Side-chain edits to a minibinder against a Leptospira SH3 domain-containing protein

Target, an SH3 domain-containing protein from Leptospira (possibly a single domain of it): MFVQTISQIRSNANQILKLFSLILLCLNPMNTFAFKDKSECERFHSGTFIFNSSFGEVIIVRNKSEDISYRVYPKSFVRSSVKWISPCVAEFKAIEINDDIFSPEFRKMLMNGSSKLYITETFSDGYSYKITEESSSKVNYGKVKFYTGSLPAK

Starting design, a 91-residue minibinder: MSEEEERRRRLEYAKKLVKQVKKVVADEEVDEMEARMLQEFMRALLKEFGVDKEVLEEIRSPPPRKRKKVLEVLGKEVARKLRRLIEEAEE

Here is the predicted structure of the unmutated complex.
């Protein structure tokens, strides 16, 4: 009885040491899962991209402070201010929308609040993303690629 | 972008919207935001096809319980007008 109790204590100490080692590993690389190399995401802070939505193709023109999303059909655009909170995270606020295409109610919905873009994975020719909206619990995922074609006519 | 390229992309976008409407109409569980966006895009298509502004106002904001039916009607109208454009592109 006494010998078996000692053996059980020794086994538990080994498990505790393994758990302690796992905790230390988690502490050291705690944010590694969400962390991206700054230089990889910064490639996408400006440029021209194409996104295939369920509602058709969107051509994105981005610079340091603005993002303009064009739809060829229905012919429209949304211009947004862009603020990069970190290399891979940006906040967008719509500042201008064609007013003749959509209802006033729909335009108001698009102009309300802000959205956050999270670059979740990078590739040589584009990135994957997650977008969250301030006024909605819905999360949208997607992928964009660099676009080298012509922009829509004005 | 050339006028012909813009017309081709417009045709492709219109086809995708009609396909998406069919999917939403067939779905028993309707995402209200998706249905609202589709309704807005279909209304914009009809406006570009030259439908009167007064007609567009009549179909602009149905109550939520009628949104799926309105979307189906809009989808059929756009599909009918698109058929002519598709036939012209194939000749």
């Amino acid at each position: 009885m006494f010998v078996q109790t000692i053996s059980q204590i020794r086994s538990n100490a080994n498990q505790i040491l393994k758990l302690f080692s796992l905790i230390l590993l988690c502490l050291n690389p705690m944010n590694t899962f969400a962390f991206k190399d700054k230089s990889e995401c910064e490639r996408f802070h400006s440029g021209t991209f194409i996104f295939n939505s369920s509602f058709g193709e969107v051509i994105i023109v981005r610079n340091k402070s603005e993002d303009i999303s064009y739809r060829v059909y229905p012919k429209s655009f949304v211009r947004s201010s862009v603020k990069w909170i970190s290399p891979c995270v940006a906040e967008f606020k719509a500042i201008e929308i064609n007013d003749d295409i959509f209802s006033p109610e729909f335009r108001k919905m698009l102009m309300n609040g802000s959205s956050k873009l999270y670059i979740t994975e990078t590739f040589s020719d584009g990135y994957s993303y997650k977008i969250t909206e301030e006024s909605s619990s819905k999360v949208n995922y997607g992928k964009v690629k660099f676009y080298t074609g012509s922009l829509p006519a004005k | 972008m050339s006028e012909e390229e813009e017309r081709r992309r417009r045709l492709e976008y219109a086809k995708k919207l009609v396909k998406q409407v069919k999917k939403v109409v067939a779905d028993e569980e309707v995402d209200e935001m998706e249905a609202r966006m589709l309704q807005e895009f279909m209304r914009a298509l009809l406006k570009e096809f030259g439908v009167d502004k007064e007609v567009l106002e009549e179909i602009r904001s149905p109550p939520p319980r009628k949104r799926k039916k309105v979307l189906e009607v809009l989808g059929k109208e756009v599909a009918r007008k698109l058929r002519r454009l598709i036939e012209e592109a194939e000749e």

In the starting complex, binder helix 1 lies against the target's Phe55, Val72 and Tyr73. Helix 2 also meets Phe55 and Tyr73, and extends across the target's Pro74, the Asp100–Ser103 loop and a helix bearing Glu105, Phe106 and Met109. All structures and changes in binding are computed, not measured. Edited residues belong to the binder, and each trial modifies the baseline, meaning the best design so far.

Trial 1. Glu6→Val + Arg10→Val + Glu40→Ala. Glu6 forms a salt bridge with target Lys75, Arg10 rests on target Tyr73, and Glu40 hydrogen-bonds to target Ser103 beside Phe106. The predicted verdict is a roughly equivalent binder, so the baseline stays. Val6 grazes target Val72, Val10 still meets Tyr73, and Ala40 touches target Phe102. Binder Glu48 loses its hydrogen bond to Tyr73, while binder Glu34 gains a salt bridge with target Lys138. New contacts may offset the lost polar ones.

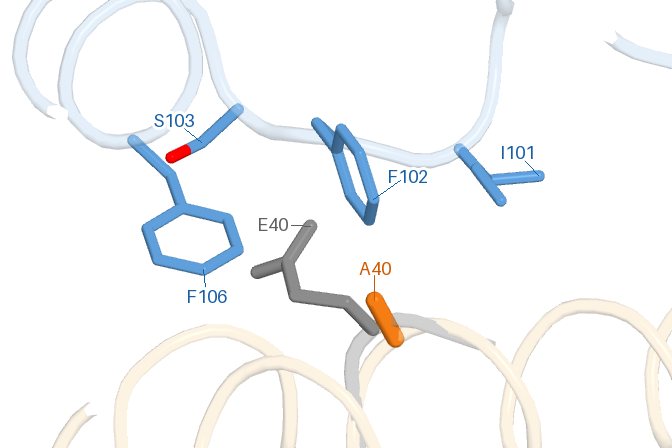
Glu40→Ala beside target Phe102, Ser103 and Phe106, with the old side chain gray, the new one orange and target residues blue. Here and below, any dashes link polar atoms that lie close in one sampled model; the description keeps to bonds found in a majority of the models.

Trial 2. Glu6→Ile + Glu48→Leu. Glu6 pairs with target Lys75, and Glu48 hydrogen-bonds to target Tyr73. The variant shows poorer predicted binding and is dropped. Its placement on the target is uncertain, so no new contacts can be read. Both polar links also vanish in trial 1 without net cost, so their loss alone is an unconvincing explanation.

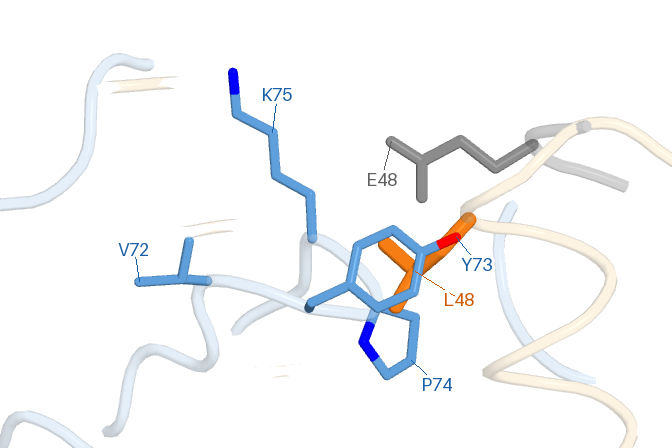
Glu48→Leu, laid onto the baseline pose, near target Tyr73, Pro74 and Lys75.

Trial 3. Glu6→Lys + Gln20→Val. Glu6 again starts paired with target Lys75, while Gln20 only brushes target Ser54. By the model's reckoning, the variant is a weaker binder than the baseline, which is retained. No reliable complex emerges. Lys6 might repel Lys75, but that effect cannot be separated from the valine, a β-branched residue less suited to helices.

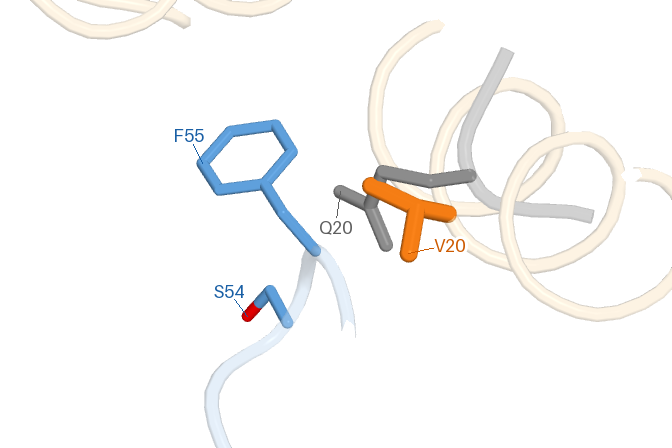
Gln20→Val near target Ser54 and Phe55.

Trial 4. Asp27→Glu. This loop residue has no persistent contact with the target. The prediction is for an essentially equivalent binder, and the edit is not kept. Glu27 finds no steady partner either, consistent with a small extension that preserves the charge.

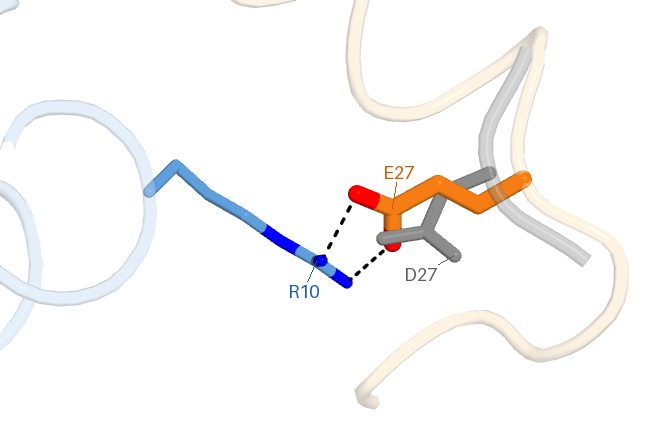
Asp27→Glu, with the old binder laid onto the new pose and target Arg10 drawn.

Trial 5. Met1→His + Leu38→Asn + Phe49→Met. Met1 lies against target Ser150 and Pro152, Leu38 sits on target Phe55, and Phe49 has no steady partner in the target. Modelled binding is poorer, and the baseline stands. The pose is unresolved. A polar asparagine could cover the Phe55 ring less well than leucine, although the edit is not tested alone.

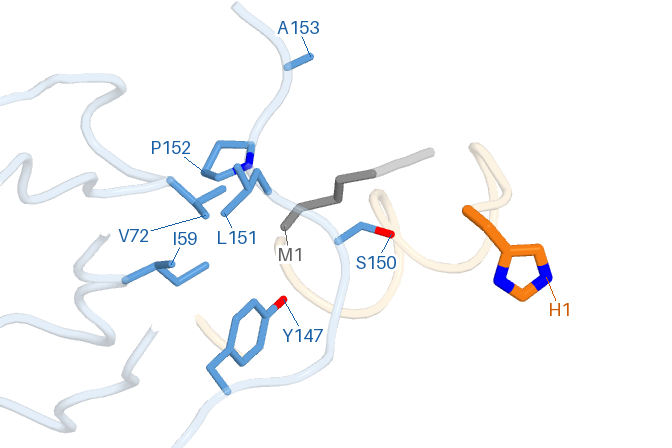
Met1→His, laid onto the baseline pose, near target Val72, Ser150 and Pro152.

Trial 6. Phe49→Lys. Phe49, in helix 2, makes no lasting contact with the target. The model rates the variant about as good a binder as the baseline, which remains. Lys49 likewise stays clear of the target. Elsewhere, binder Arg36 gains contact with target Met109, and binder Ser61 loses its hydrogen bond to target Glu105. Position 49 probably contributes little to the interface.

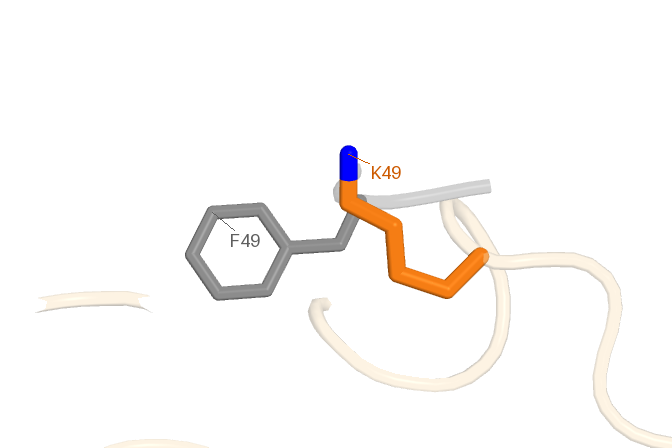
Phe49→Lys, with the old binder laid onto the new pose and no target residue close enough to draw.

Trial 7. Glu40→Gln. Glu40 hydrogen-bonds to both the backbone and side chain of target Ser103 and leans on target Phe106. The predicted verdict is an impaired binder, and the edit is discarded. The variant cannot be placed with confidence. A neutral amide may suit Ser103 less well than a carboxylate. However, alanine is tolerated alongside other edits in trial 1, so lost charge is at most a partial explanation.

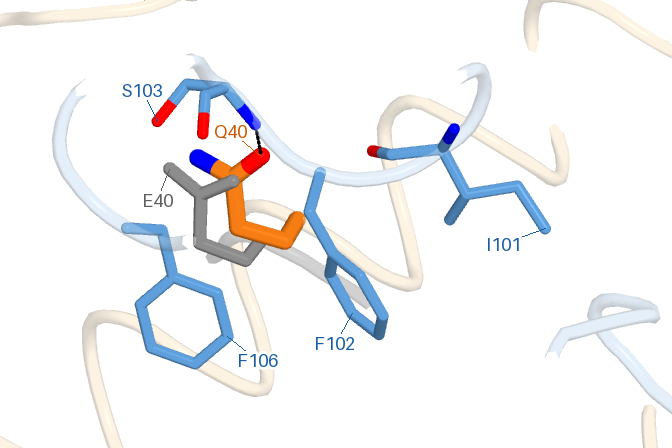
Glu40→Gln beside target Ile101, Phe102, Ser103 and Phe106.

Trial 8. Met33→Phe + Ala44→Phe. In helix 2, Met33 touches target Met109, and Ala44 touches target Pro74 and Ile101. The variant shows better predicted binding and becomes the baseline. Phe33 spreads over target Phe106, Met109 and Leu110, while Phe44 adds target Tyr73 to its neighbours. The pose shifts, bringing binder Tyr13 into a hydrogen bond with the target's Phe55 backbone and binder Lys16 against target Gly56. The polar links of binder Glu6 and Glu48 disappear. The rings plausibly bury more hydrophobic surface, but their separate shares are unknown.

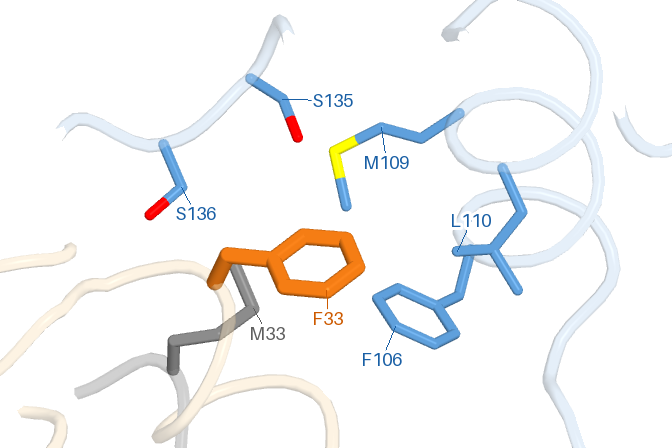
Met33→Phe beside target Phe106, Met109 and Leu110.

Trial 9. Leu17→Phe + Glu48→Ile. Leu17 rests against target Phe55, and Glu48 now only skims target Tyr73. By the model's reckoning, this is a weaker binder than the baseline, and neither edit is kept. No dependable pose is available. A ring at position 17 may fit beside Phe55 less well than leucine, though Ile48 could equally be responsible.

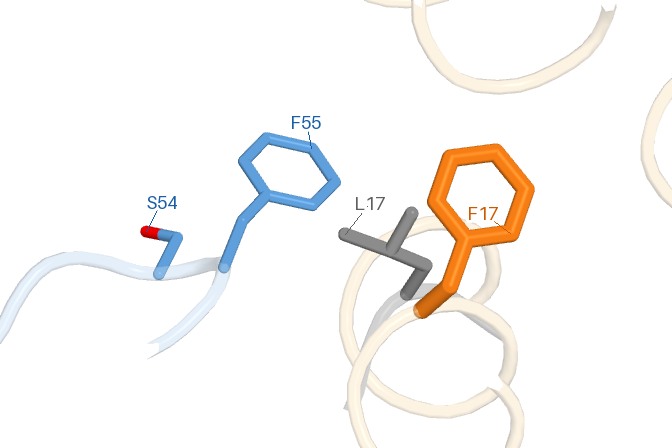
Leu17→Phe near target Ser54 and Phe55.

Trial 10. Lys16→Arg + Leu17→Gln + Asp31→Ser. Lys16 contacts target Gly56, and Leu17 contacts target Phe55. Asp31, in a loop, hydrogen-bonds to target Ser136 and lies against Lys138. The prediction is a severely impaired binder, so the baseline is unchanged. The binding geometry is uncertain. Losing leucine's fit against Phe55 would be consistent with trial 9, but removing a negative charge near Lys138 may also matter.

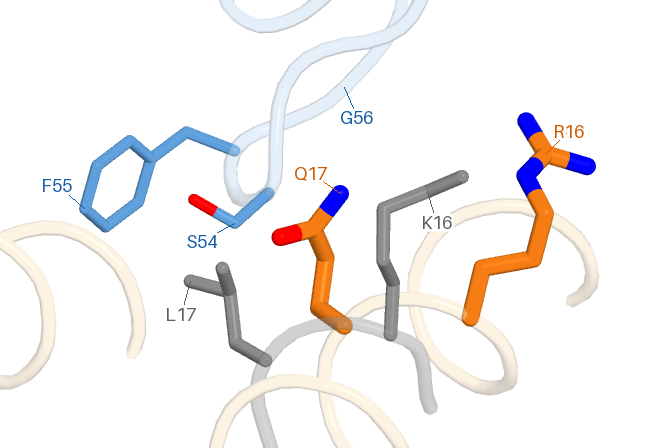
Lys16→Arg + Leu17→Gln, laid onto the baseline pose, near target Ser54, Phe55 and Gly56.

Trial 11. Arg9→Phe. Arg9, in helix 1, lies across target Val72 and Tyr73. The variant shows essentially unchanged predicted binding and is not adopted. Phe9 covers the same residues, and contacts gained by binder Met1, Met37 and Phe44 bring no clear benefit. This surface appears to accept either arginine's long side chain or an aromatic ring.

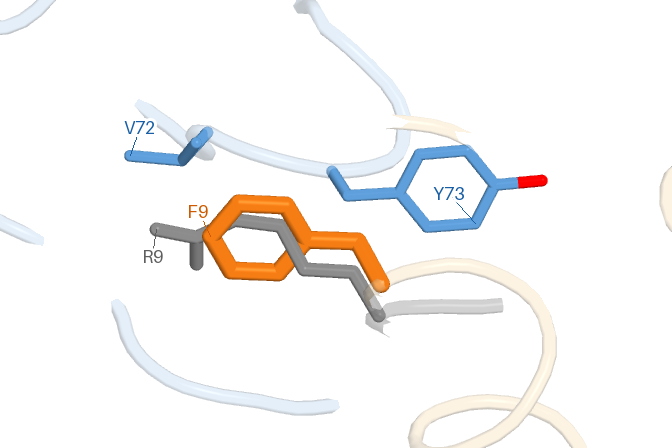
Arg9→Phe beside target Val72 and Tyr73.

Trial 12. Glu6→Asp + Glu34→Ile + Glu48→Tyr. Glu6 now rests on target Tyr73, Glu34 forms a salt bridge with target Lys138, and Glu48 has marginal contact with Tyr73. The model makes this a much weaker binder than the baseline, and it is set aside. Its contacts cannot be assigned. As in trial 10, an acid near Lys138 is removed, which suggests a role for that charge without isolating it.

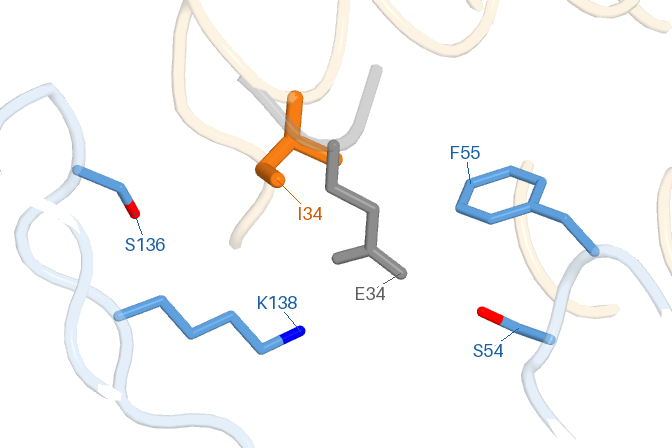
Glu34→Ile, laid onto the baseline pose, near target Phe55, Ser136 and Lys138.

Trial 13. Phe44→Ser + Glu48→Lys. Phe44 covers target Tyr73, Pro74 and Ile101, with Glu48 at the fringe of Tyr73. The predicted verdict is a greatly impaired binder, and the baseline holds. The model settles on no trustworthy pose. A small, polar serine would probably leave this hydrophobic patch uncovered, and the charge reversal at position 48 may add to the cost.

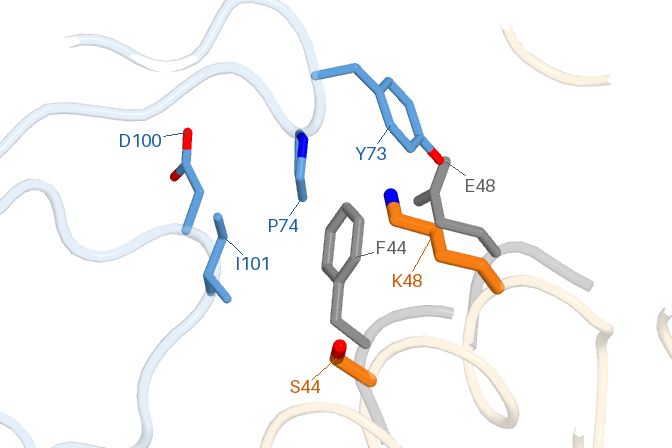
Phe44→Ser + Glu48→Lys, laid onto the baseline pose, near target Tyr73, Pro74 and Ile101.

Trial 14. Phe41→His. Phe41 sits in the middle of the interface, among target Phe55, Arg71, Pro74, Ile101 and Phe102. The variant shows far better predicted binding and becomes the baseline. His41 retains only Phe55 and Ile101. Binder Met37 now reaches Phe102 and binder Phe44 reaches target Asp100, while binder Tyr13 loses its backbone hydrogen bond with Phe55. The smaller, more polar ring may let helix 2 seat better, but the contacts do not explain the size of the gain.

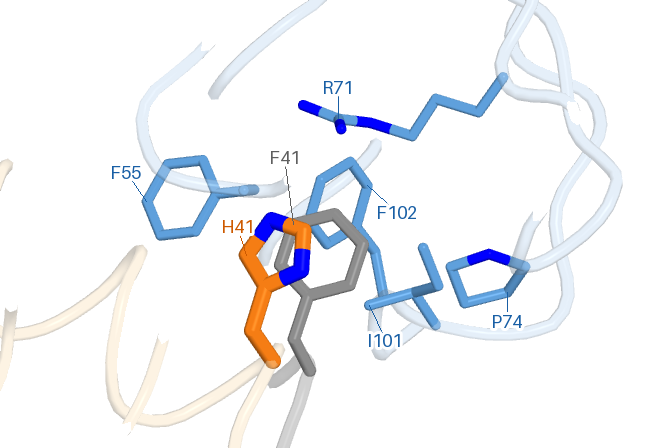
Phe41→His among target Phe55, Arg71, Pro74, Ile101 and Phe102.

Trial 15. Phe33→Met + Gln39→Arg + His41→Phe. Phe33 contacts target Met109, Leu110 and Ser136, Gln39 has no steady target contact, and His41 meets target Phe55 and Ile101. By the model's reckoning, the variant is a far weaker binder than the baseline, which is kept. The pose shifts. Met33 touches target Phe106 and Met109, Arg39 remains unengaged, and Phe41 regains target Pro74 and Phe102. Binder Phe44 trades target Asp100 for Tyr73. Undoing trial 14 could account for much of the loss, so the cost of Met33 is uncertain.

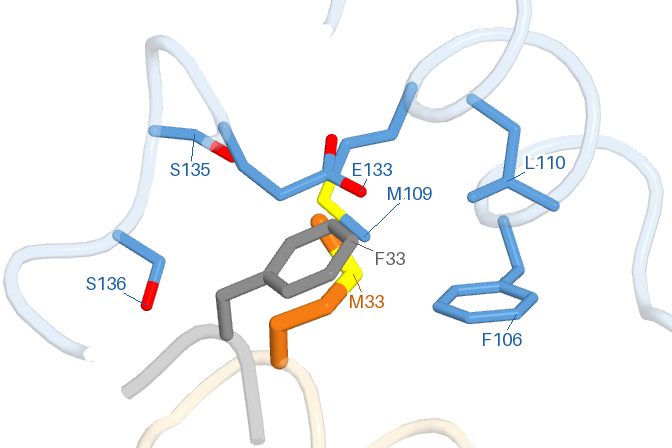
Phe33→Met near target Phe106, Met109, Leu110 and Ser136.

Trial 16. Lys23→Glu + Met37→Glu + Glu40→Asp. Lys23 has no steady target contact, Met37 lies on target Phe55, Phe102 and Phe106, and Glu40 hydrogen-bonds to target Ser103. The prediction is an improved binder, and all three edits enter the baseline. Glu23 stays unengaged, and Glu37 keeps Phe55 and Phe106. Asp40 preserves the Ser103 bonds while nestling against target Ile101 and Phe102. Binder Lys16 and Gln20 now reach Phe55, and binder His41 reaches Phe102. The shorter acid may allow a closer approach, although no single edit can be credited.

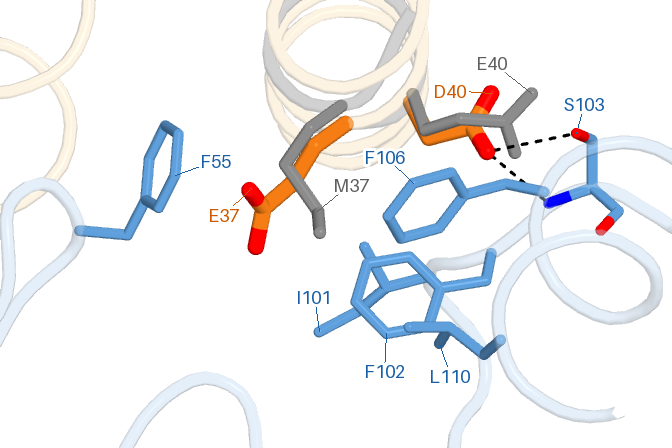
Glu40→Asp + Met37→Glu near target Phe55, Ile101, Phe102, Ser103 and Phe106.

The best design overall is that of trial 16, carrying Lys23→Glu + Met33→Phe + Met37→Glu + Glu40→Asp + Phe41→His + Ala44→Phe. Its interface is modelled with confidence, and it is predicted to bind far better than the starting design.

Final sequence: MSEEEERRRRLEYAKKLVKQVKEVVADEEVDEFEARELQDHMRFLLKEFGVDKEVLEEIRSPPPRKRKKVLEVLGKEVARKLRRLIEEAEE

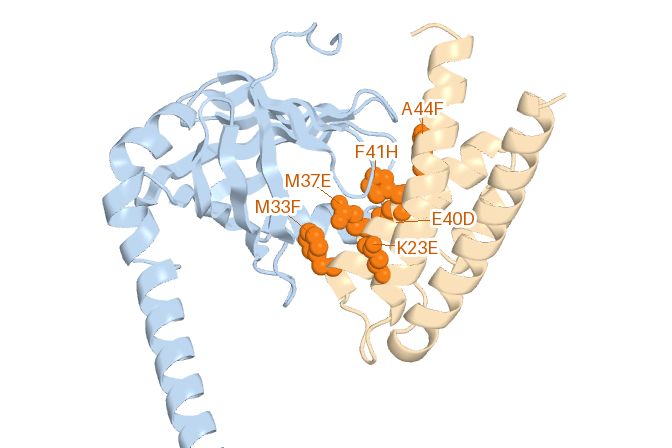
The whole final complex, with the target pale blue, the binder pale orange and side chains that differ from the start as orange spheres.

The predictions favor a binder whose helix 2 carries much of the interface. The clearest preference is histidine over phenylalanine at position 41, against target Phe55, Ile101 and Phe102. Phenylalanines are favored jointly at position 33, over target Phe106, Met109 and Leu110, and at position 44, over target Pro74 and Ile101. Between them, the preferred combination places aspartate at 40, hydrogen-bonded to target Ser103, and glutamate at 37. On helix 1, a long or aromatic side chain at position 9 suits target Val72 and Tyr73.

More tentatively, the predictions favor retaining binder Leu17 and Leu38 around target Phe55, and binder Asp31 and Glu34 near target Lys138. They argue against glutamine at 40 and, from combined edits only, against serine at 44 or replacing Glu48, whose role remains unexplained. The substitutions tried alone at positions 27 and 49 offer no predicted gain.